Target, the bacterial SMC-Scp complex subunit ScpB: MQKEQLQSILESLIFASDRPVSLKKLAEWMDQSSTSEIQEALDALGQKYKTNEHGIQLEQVAGGFHFRTKVENKAWVQKMMEQKPIRMSRAQLETLAMVAYKQPVTRIEVDEIRGVDSSHMMRTLLDRKLIKIVGVKEVPGRPLLYGTTDDFLEFFNLKDLNDMPSLEQLKELKGDPEAKSDVNLFASDSLPESAEAELSSQEGVSPSNDEELE

Starting design, a 63-residue minibinder: DDDDDFFADPDDRPLTEEDEEEALRKLAEEVGDDGEFPGFSVLAKILIYFAIEFFIDKEDKNQ

Computed backbone of the complex, before any changes:
């Protein structure tokens, strides 16, 4: 299959889909091309849309690839749609940050962090599909657990949740000495041991399970 | 408007541009002059600021 034809087909498949299309699905449909060829074609396709000559762009989000209008054309698109700009309130963003960073999290845990009842905010974020129920916490009362959605990732223009800096990275940026040591840069080489070394140095101790003494 | 008589959070009003600029300035104050979150929108940076405010500043004394 010619490279231009592959790009054209990928463009059509992504445009026609009502939701992001994963590379895996594209590879299943485009069985004449390797995953590497498809990725290369997607990269080339994305570069074509990055120029100012196009009013849409190819984005990769959680769940795959889709087209969106460019931010610089937002006012024109809004004028056509007669939609008021969507503005977030401070309470909504605070609540959303708490869910994003502490997920899976209960509403009561969010209330404790915010210091106010967050039930209205949680409902608003659910209605906007920025958060979802992801399970039930195994404690008395079995409260619902919440997490962010793929729509959250799209709304903040993120490829996946790991694009957000971790709390450890933020502590380092803030200059908190404790967090420092650059835990975040490392990953690297030889660090992982510190967790083990800290783990108590004596393995036979904590294991509650191994208490199965009998 | 008036039928929205749910229990309003005092901070439930939409952010203005001034509110956003203030939050970004506070973010720069917290992490130095780096607003270096490349690729992040203004709203995403504000989320980051709130994460710092509520999870790092409040837990400064994590003891």
């Amino acid at each position: 299959m010619q490279k231009e034809q592959l790009q054209s087909i990928l463009e059509s498949l992504i445009f026609a889909s009502d939701r992001p299309v994963s590379l895996k699905k594209l590879a299943e449909w485009m069985d004449q091309s390797s995953t590497s060829e498809i990725q290369e074609a997607l990269d080339a396709l994305g570069q074509k849309y990055k120029t100012n000559e196009h009013g849409i762009q190819l984005e990769q989000v959680a769940g795959g690839f889709h087209f969106r209008t460019k931010v610089e054309n937002k006012a024109w698109v809004q004028k056509m749609m007669e939609q008021k700009p969507i503005r977030m309130s401070r309470a909504q963003l605070e609540t959303l940050a708490m869910v994003a960073y502490k997920q899976p999290v209960t509403r009561i845990e969010v209330d404790e962090i915010r210091g106010v009842d967050s039930s209205h905010m949680m409902r608003t974020l659910l209605d906007r599909k920025l958060i979802k129920i992801v399970g039930v916490k195994e404690v008395p009362g079995r409260p619902l657990l919440y997490g962010t959605t793929d729509d959250f990732l799209e709304f903040f223009n993120l490829k996946d949740l790991n694009d957000m800096p971790s709390l450890e990275q933020l502590k380092e940026l803030k200059g908190d000495p404790e967090a420092k040591s650059d835990v975040n840069l490392f990953a690297s080489d030889s660090l992982p041991e510190s967790a083990e070394a800290e783990l108590s140095s004596q393995e036979g101790v904590s294991p509650s399970n191994d208490e199965e003494l009998e | 408007d008036d039928d929205d008589d749910f229990f309003a959070d005092p901070d439930d009003r939409p952010l203005t541009e001034e509110d956003e600029e203030e939050a970004l300035r506070k973010l720069a104050e917290e992490v130095g002059d780096d607003g270096e979150f490349p690729g992040f929108s203004v709203l995403a940076k504000i989320l980051i600021y709130f994460a710092i405010e509520f999870f790092i500043d409040k837990e400064d004394k994590n003891q």

The site on ScpB comprised a loop (I86 to S89), the helix after it (R90 to K102), residues around I113, and a largely nonpolar stretch from F155 to K174. The binder laid its second helix across this surface, while an early loop ran alongside the target's R87 to A91. Below, positions up to 63 belong to the binder and higher ones to the target.

Structures and outcomes here are all computational, with a model's prediction of the interface, not an assay, settling each verdict. Each mutant was made from, and compared with, the best design up to that point, called the working design.

Mutant 1 combined A44M, A51R and I52Y, and predicted affinity fell sharply. In the starting helix, A44 had rested against the target's F156, A51 against Y101, and I52 against L170 and K174. The mutant could not be placed reliably. All three side chains grew, so crowding is plausible, particularly where a charged arginine replaced a small alanine.

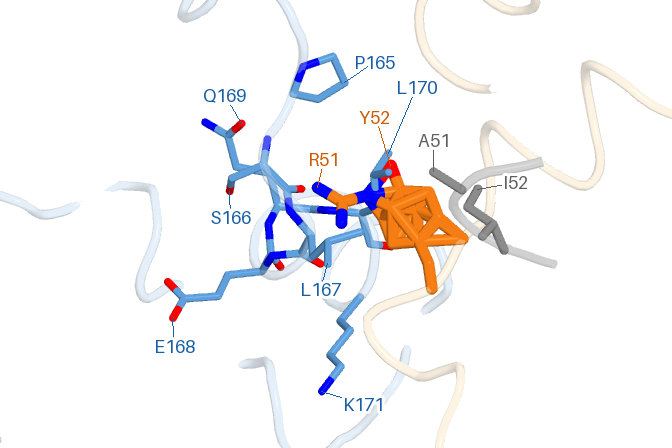
A51R and I52Y laid onto the earlier pose near target P165 to K171, with old side chains gray, new ones orange and target residues blue. The close-ups each come from a single predicted structure, whose polar contacts are dashed; only those that persist from model to model count as bonds in the text.

With F6Y, E30N and F37G in mutant 2, computed binding went down. The loop residue F37 had covered the target's P165, L170 and L173, which glycine could not do. N30, in the first helix, traded a salt bridge to K174 for a hydrogen bond, and Y6 only grazed H120. The binder shifted and picked up contacts with F186, apparently too little to compensate.

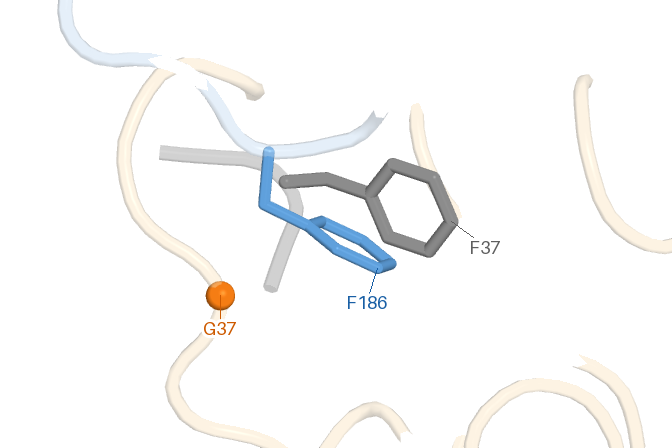
F37G near target F186, with the old binder laid onto the new pose.

Mutant 3, carrying D1S, D5E and L47I, was predicted to bind better and became the working design. Positions 1 and 5 had no lasting target contact before or after. In the second helix, I47 kept leucine's contacts with L93, L96, A97 and F156 but gave up F152 and M164. The binder's E53 also no longer sat close to the like-charged E94. Less repulsion or a neater fit may have helped, but the contacts offered no clear explanation.

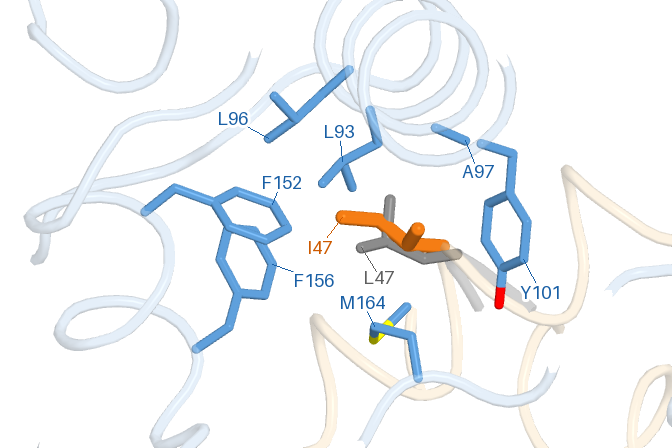
L47I among target L93, L96, A97, F152, F156 and M164.

Predicted affinity fell for mutant 4, which had F40I, F54I and K58Y. The loop's F40 had lain against L158, M164 and P165, whereas isoleucine just brushed L158 and D163. In the second helix, I54 held E94 and M98 but lost I113 and R114, and Y58 lost lysine's hydrogen bond to the I113 backbone. Isoleucine probably lacked the reach of the rings, and new contacts with I86 and K171 did not make up the difference.

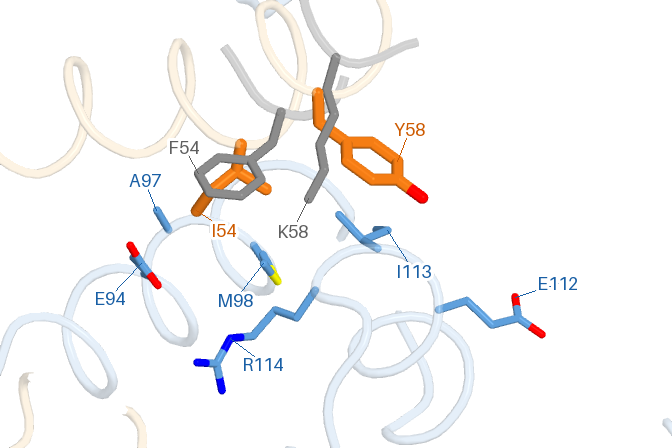
F54I and K58Y beside target E94, M98, I113 and R114.

Mutant 5 introduced D12N, F50R and F54E and was predicted to bind far worse. No dependable pose emerged. D12 had touched M121, F50 had covered R90, L93 and E94, and F54 had spanned E94, M98, I113 and R114. Charges in place of both rings likely removed much nonpolar contact, and could have set arginine against R90 and glutamate against E94.

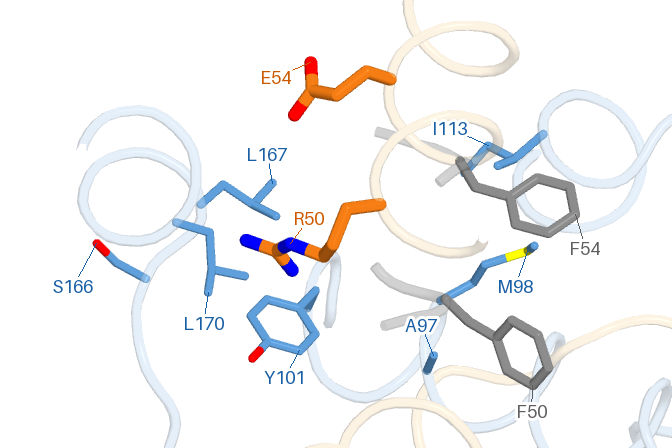
F54E and F50R laid onto the earlier pose near target A97, M98, Y101 and I113.

R13E, L43I and I56S, in mutant 6, sent computed binding steeply down. Position 13 skimmed S89 and R90 with either charge. L43 had nestled against F155 and F156, which isoleucine hardly reached. Further along that helix, S56 retained K174 but lost L170 and K171. The binder's D11 and P14 also lost contacts with R90 and R87, suggesting that the interface had loosened in several places.

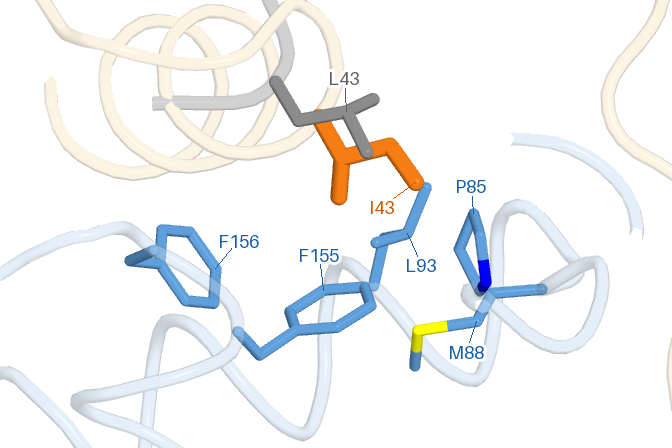
L43I near target M88, L93, F155 and F156.

Mutant 7 brought together D9G, D11P and E53L, and predicted affinity dropped a long way. D9 had formed a salt bridge with R114, and E53 another with R90, while the backbone of D11 had bonded to R90 and A91. The mutant's placement was too uncertain to read. Removing both acidic partners of these arginines may have mattered, though no substitution could be singled out.

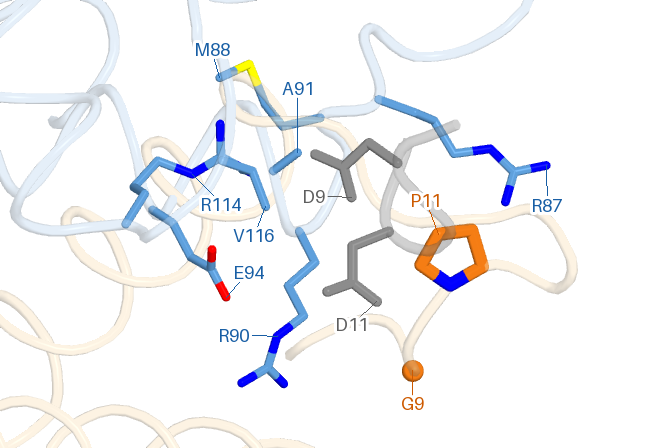
D11P and D9G laid onto the earlier pose near target R90, A91, E94 and R114.

In mutant 8, L43Q, A44M and F55L were predicted to boost binding, and all three entered the working design. Q43 exchanged leucine's contacts with F155 and F156 for hydrogen bonds to the backbone of I86 and M88, a role suited to its amide. M44 kept F156 and extended to M164. L55 met the same residues as phenylalanine had: M98, Y101, K102, I113 and L167. The new bonds and longer reach plausibly outweighed small losses at the binder's L15 and F40. A44M had also been in mutant 1, which pointed to A51R or I52Y as the trouble there.

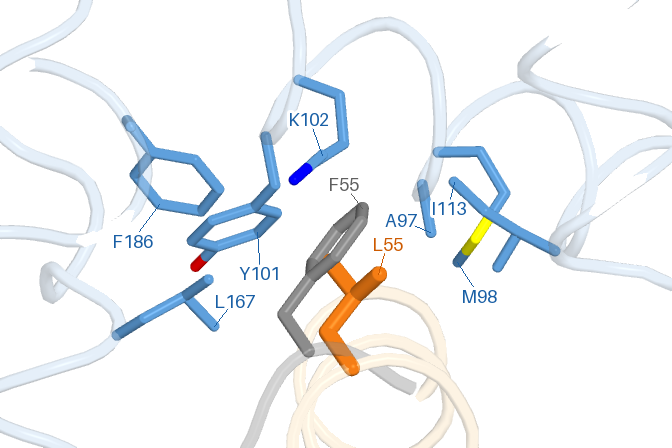
F55L among target M98, Y101, K102, I113 and L167.

Mutant 9 (E17D, V31F and M44F) was predicted to bind worse. In the first helix, D17 preserved the salt bridge to R87, and F31 added K174 to valine's contact with L173. F44 added L158 to methionine's contacts, but the neighboring Q43 lost its bond to I86. The rigid rings may have fitted less comfortably despite touching more of the target.

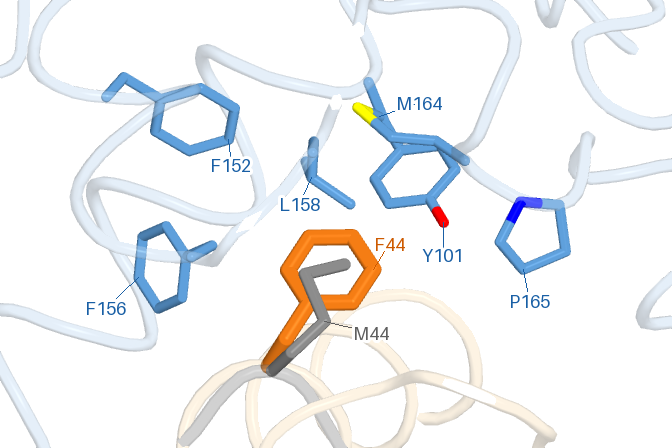
M44F near target F156, L158 and M164, with the old binder laid onto the new pose.

Computed binding went down greatly in mutant 10, with E20A, I48L and E59A. E20 had only glanced off R87 and E59 had no stable partner, but I48 had sat against P165 and L170. With no trustworthy pose, the cause stayed open. The shape of isoleucine may matter at 48, or the glutamates may have contributed indirectly.

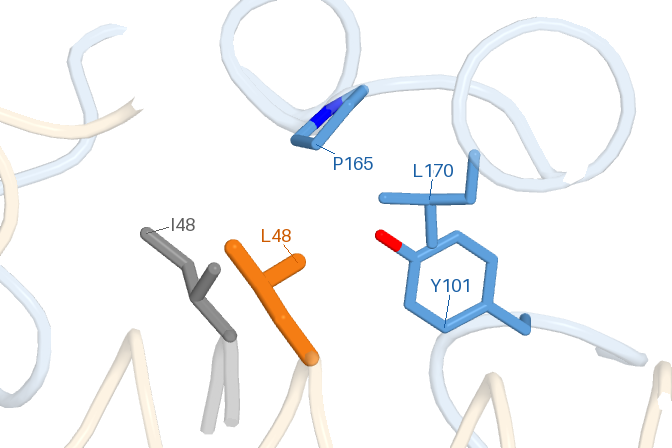
I48L near target Y101, P165 and L170.

For mutant 11, made with E30N, M44F and I52R, predicted affinity fell. N30 lost the salt bridge to K174, and F44 again reached L158. R52 kept isoleucine's contacts and bonded to the L170 backbone, but put a positive charge beside K174, which the binder's I56 no longer touched. Replacing attraction with repulsion around that lysine was a likely cost.

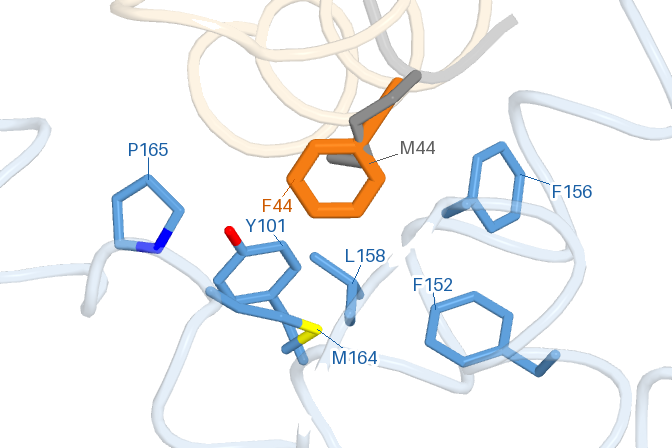
M44F beside target F156, L158, M164 and P165.

Mutant 12 carried I46N, I47N and D57S, which were predicted to diminish binding severely. Both isoleucines had leaned on L93, with I47 also meeting L96, A97 and F156, and D57 had paired with K174. The model found no convincing arrangement. Asparagines would be poor partners for this greasy patch, and serine could not keep the salt bridge.

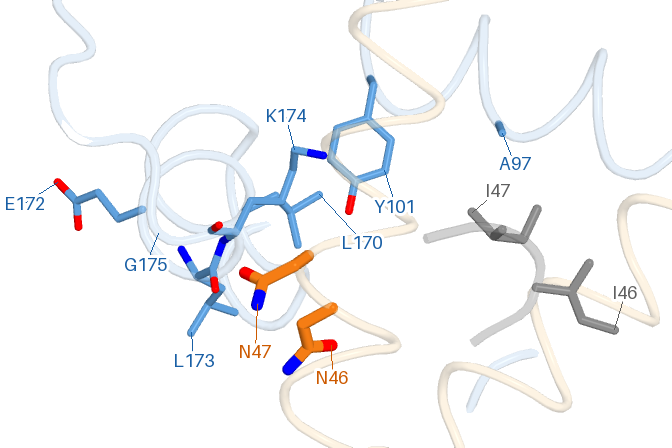
I47N and I46N laid onto the earlier pose near target A97, Y101, L170 and L173.

With I46T, I48A and I52N, mutant 13 was predicted to bind much worse. Its pose was unreliable. The three isoleucines had between them covered L93, P165, L170 and K174. Smaller or more polar replacements probably stripped too much hydrophobic surface from the second helix.

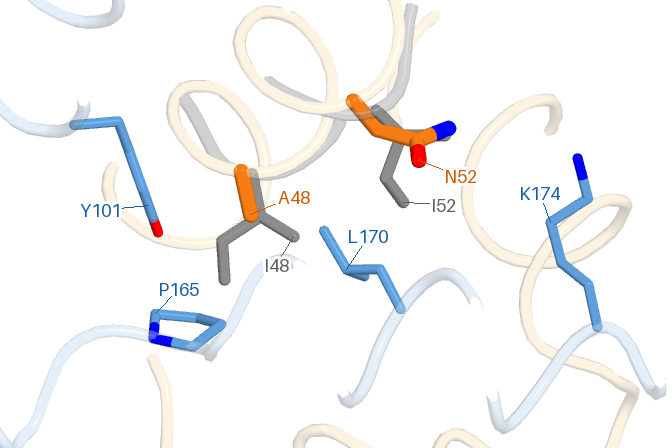
I48A and I52N near target Y101, P165, L170 and K174.

Mutant 14 had D11P, F37L and K58R, and computed binding stayed about level. P11 lost the backbone bonds to S89, R90 and A91, and L37 kept only a faint contact with P165. However, R58 bonded to the backbone of R114 as well as I113, and the binder's D9 formed a salt bridge with R114. Gains may have offset losses, so proline at 11 was not necessarily what had hurt mutant 7. The working design was kept.

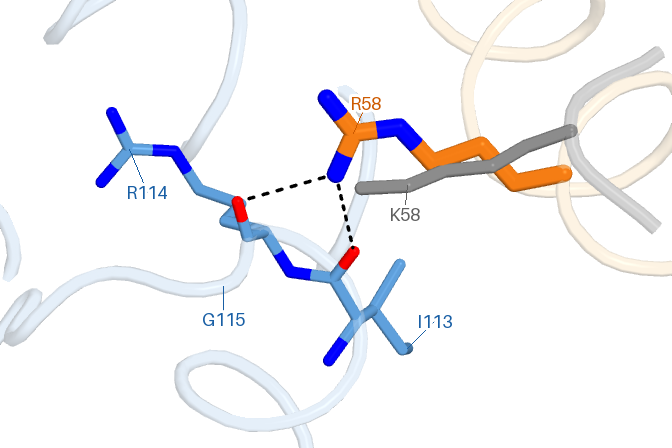
K58R beside target I113, R114 and G115.

Predicted affinity rose in mutant 15, with D2E, D11G and A23L, and it became the working design. G11 preserved the backbone bonds to S89, R90 and A91. It gave up side-chain contact with R90 but shed a negative charge near E94, which may have eased repulsion. E2 stayed clear of the target, and L23 in the first helix made a light new contact with R90. Their separate shares were unknown.

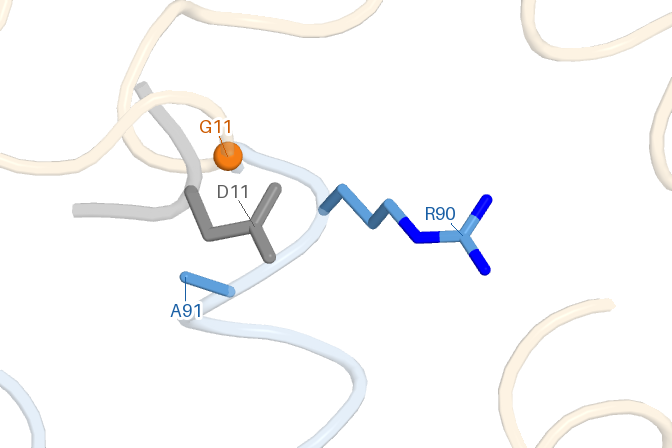
D11G beside target R90 and A91.

F37L, P38A and S41N left predicted affinity essentially unchanged in mutant 16, and were not kept. In this loop, L37 held L173 but lost P165 and L170, while E36 gained contact with L173. Position 38 stayed off the target. N41 brushed F155, F156 and N157, where serine had brushed only F156, and Q43 lost its bond to M88. The loop seemed able to absorb modest changes.

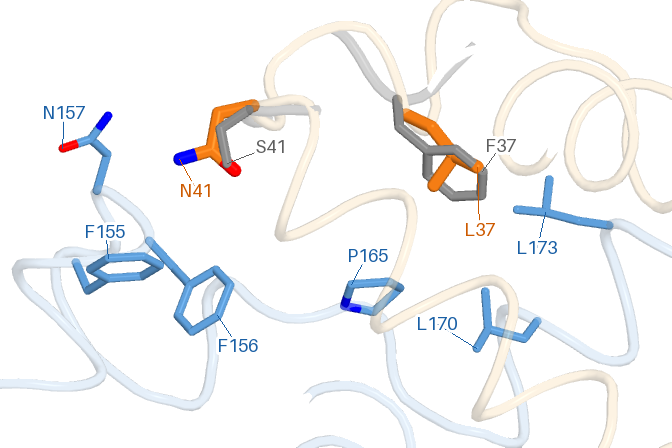
F37L and S41N near target F155 to N157, P165, L170 and L173.

Mutant 17, with S41N, D60E and K61R, was predicted to bind about as well as the working design, which was retained. N41 again made only light contacts. Positions 60 and 61, toward the end of the second helix, kept their charges and engaged no target residue, so little effect would be expected.

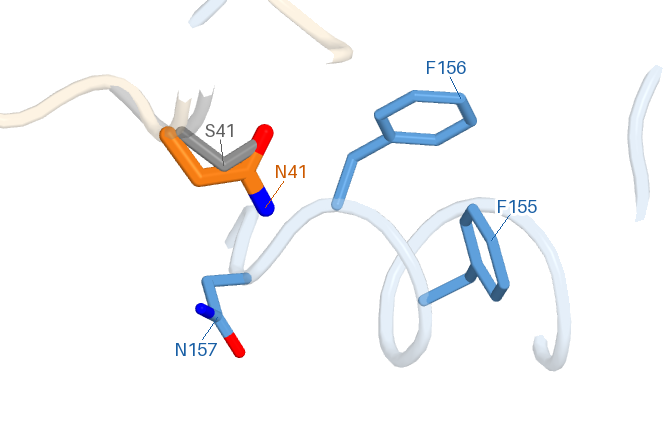
S41N near target F155, F156 and N157.

The best design overall was mutant 15, predicted to bind far better than the start and modelled with a confident interface. It carried D1S, D2E, D5E, D11G, A23L, L43Q, A44M, L47I and F55L.

Final design: SEDDEFFADPGDRPLTEEDEEELLRKLAEEVGDDGEFPGFSVQMKIIIYFAIEFLIDKEDKNQ

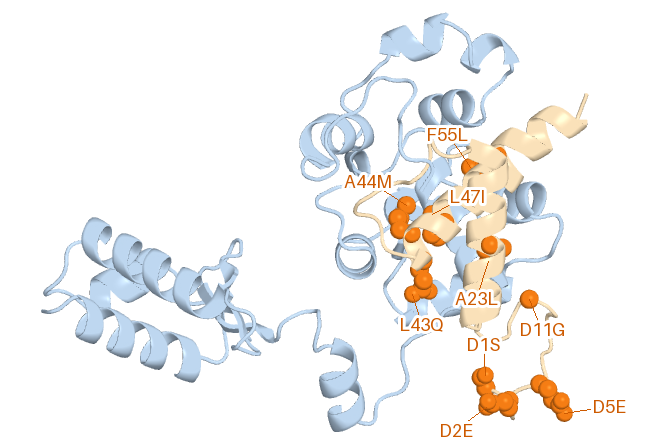
The final complex, with the target pale blue, the binder pale orange and side chains that differ from the start as orange spheres.

Since substitutions always came in groups, advice on single positions is inferred. The predictions favor a hydrophobic second helix: isoleucines at 46 and 47 against L93, isoleucines at 48, 52 and 56 around L170, phenylalanines at 50 and 54 along the target's R90 helix, alanine at 51 against Y101, and leucine at 55 by M98. Methionine at 44 fared better than phenylalanine, and glutamine at 43 could reach the target's backbone. In the loops, they favor phenylalanine at 40 and a sizeable nonpolar residue at 37.

At the edges, the predictions favor acids at 30 and 57 for K174 and at 53 for R90, a basic residue at 58 for the backbone near I113, and backbone pairing through G11 and L15. They disfavor polar or shortened side chains in the hydrophobic core, added bulk at 51 and 52, and like charges beside K174 or E94.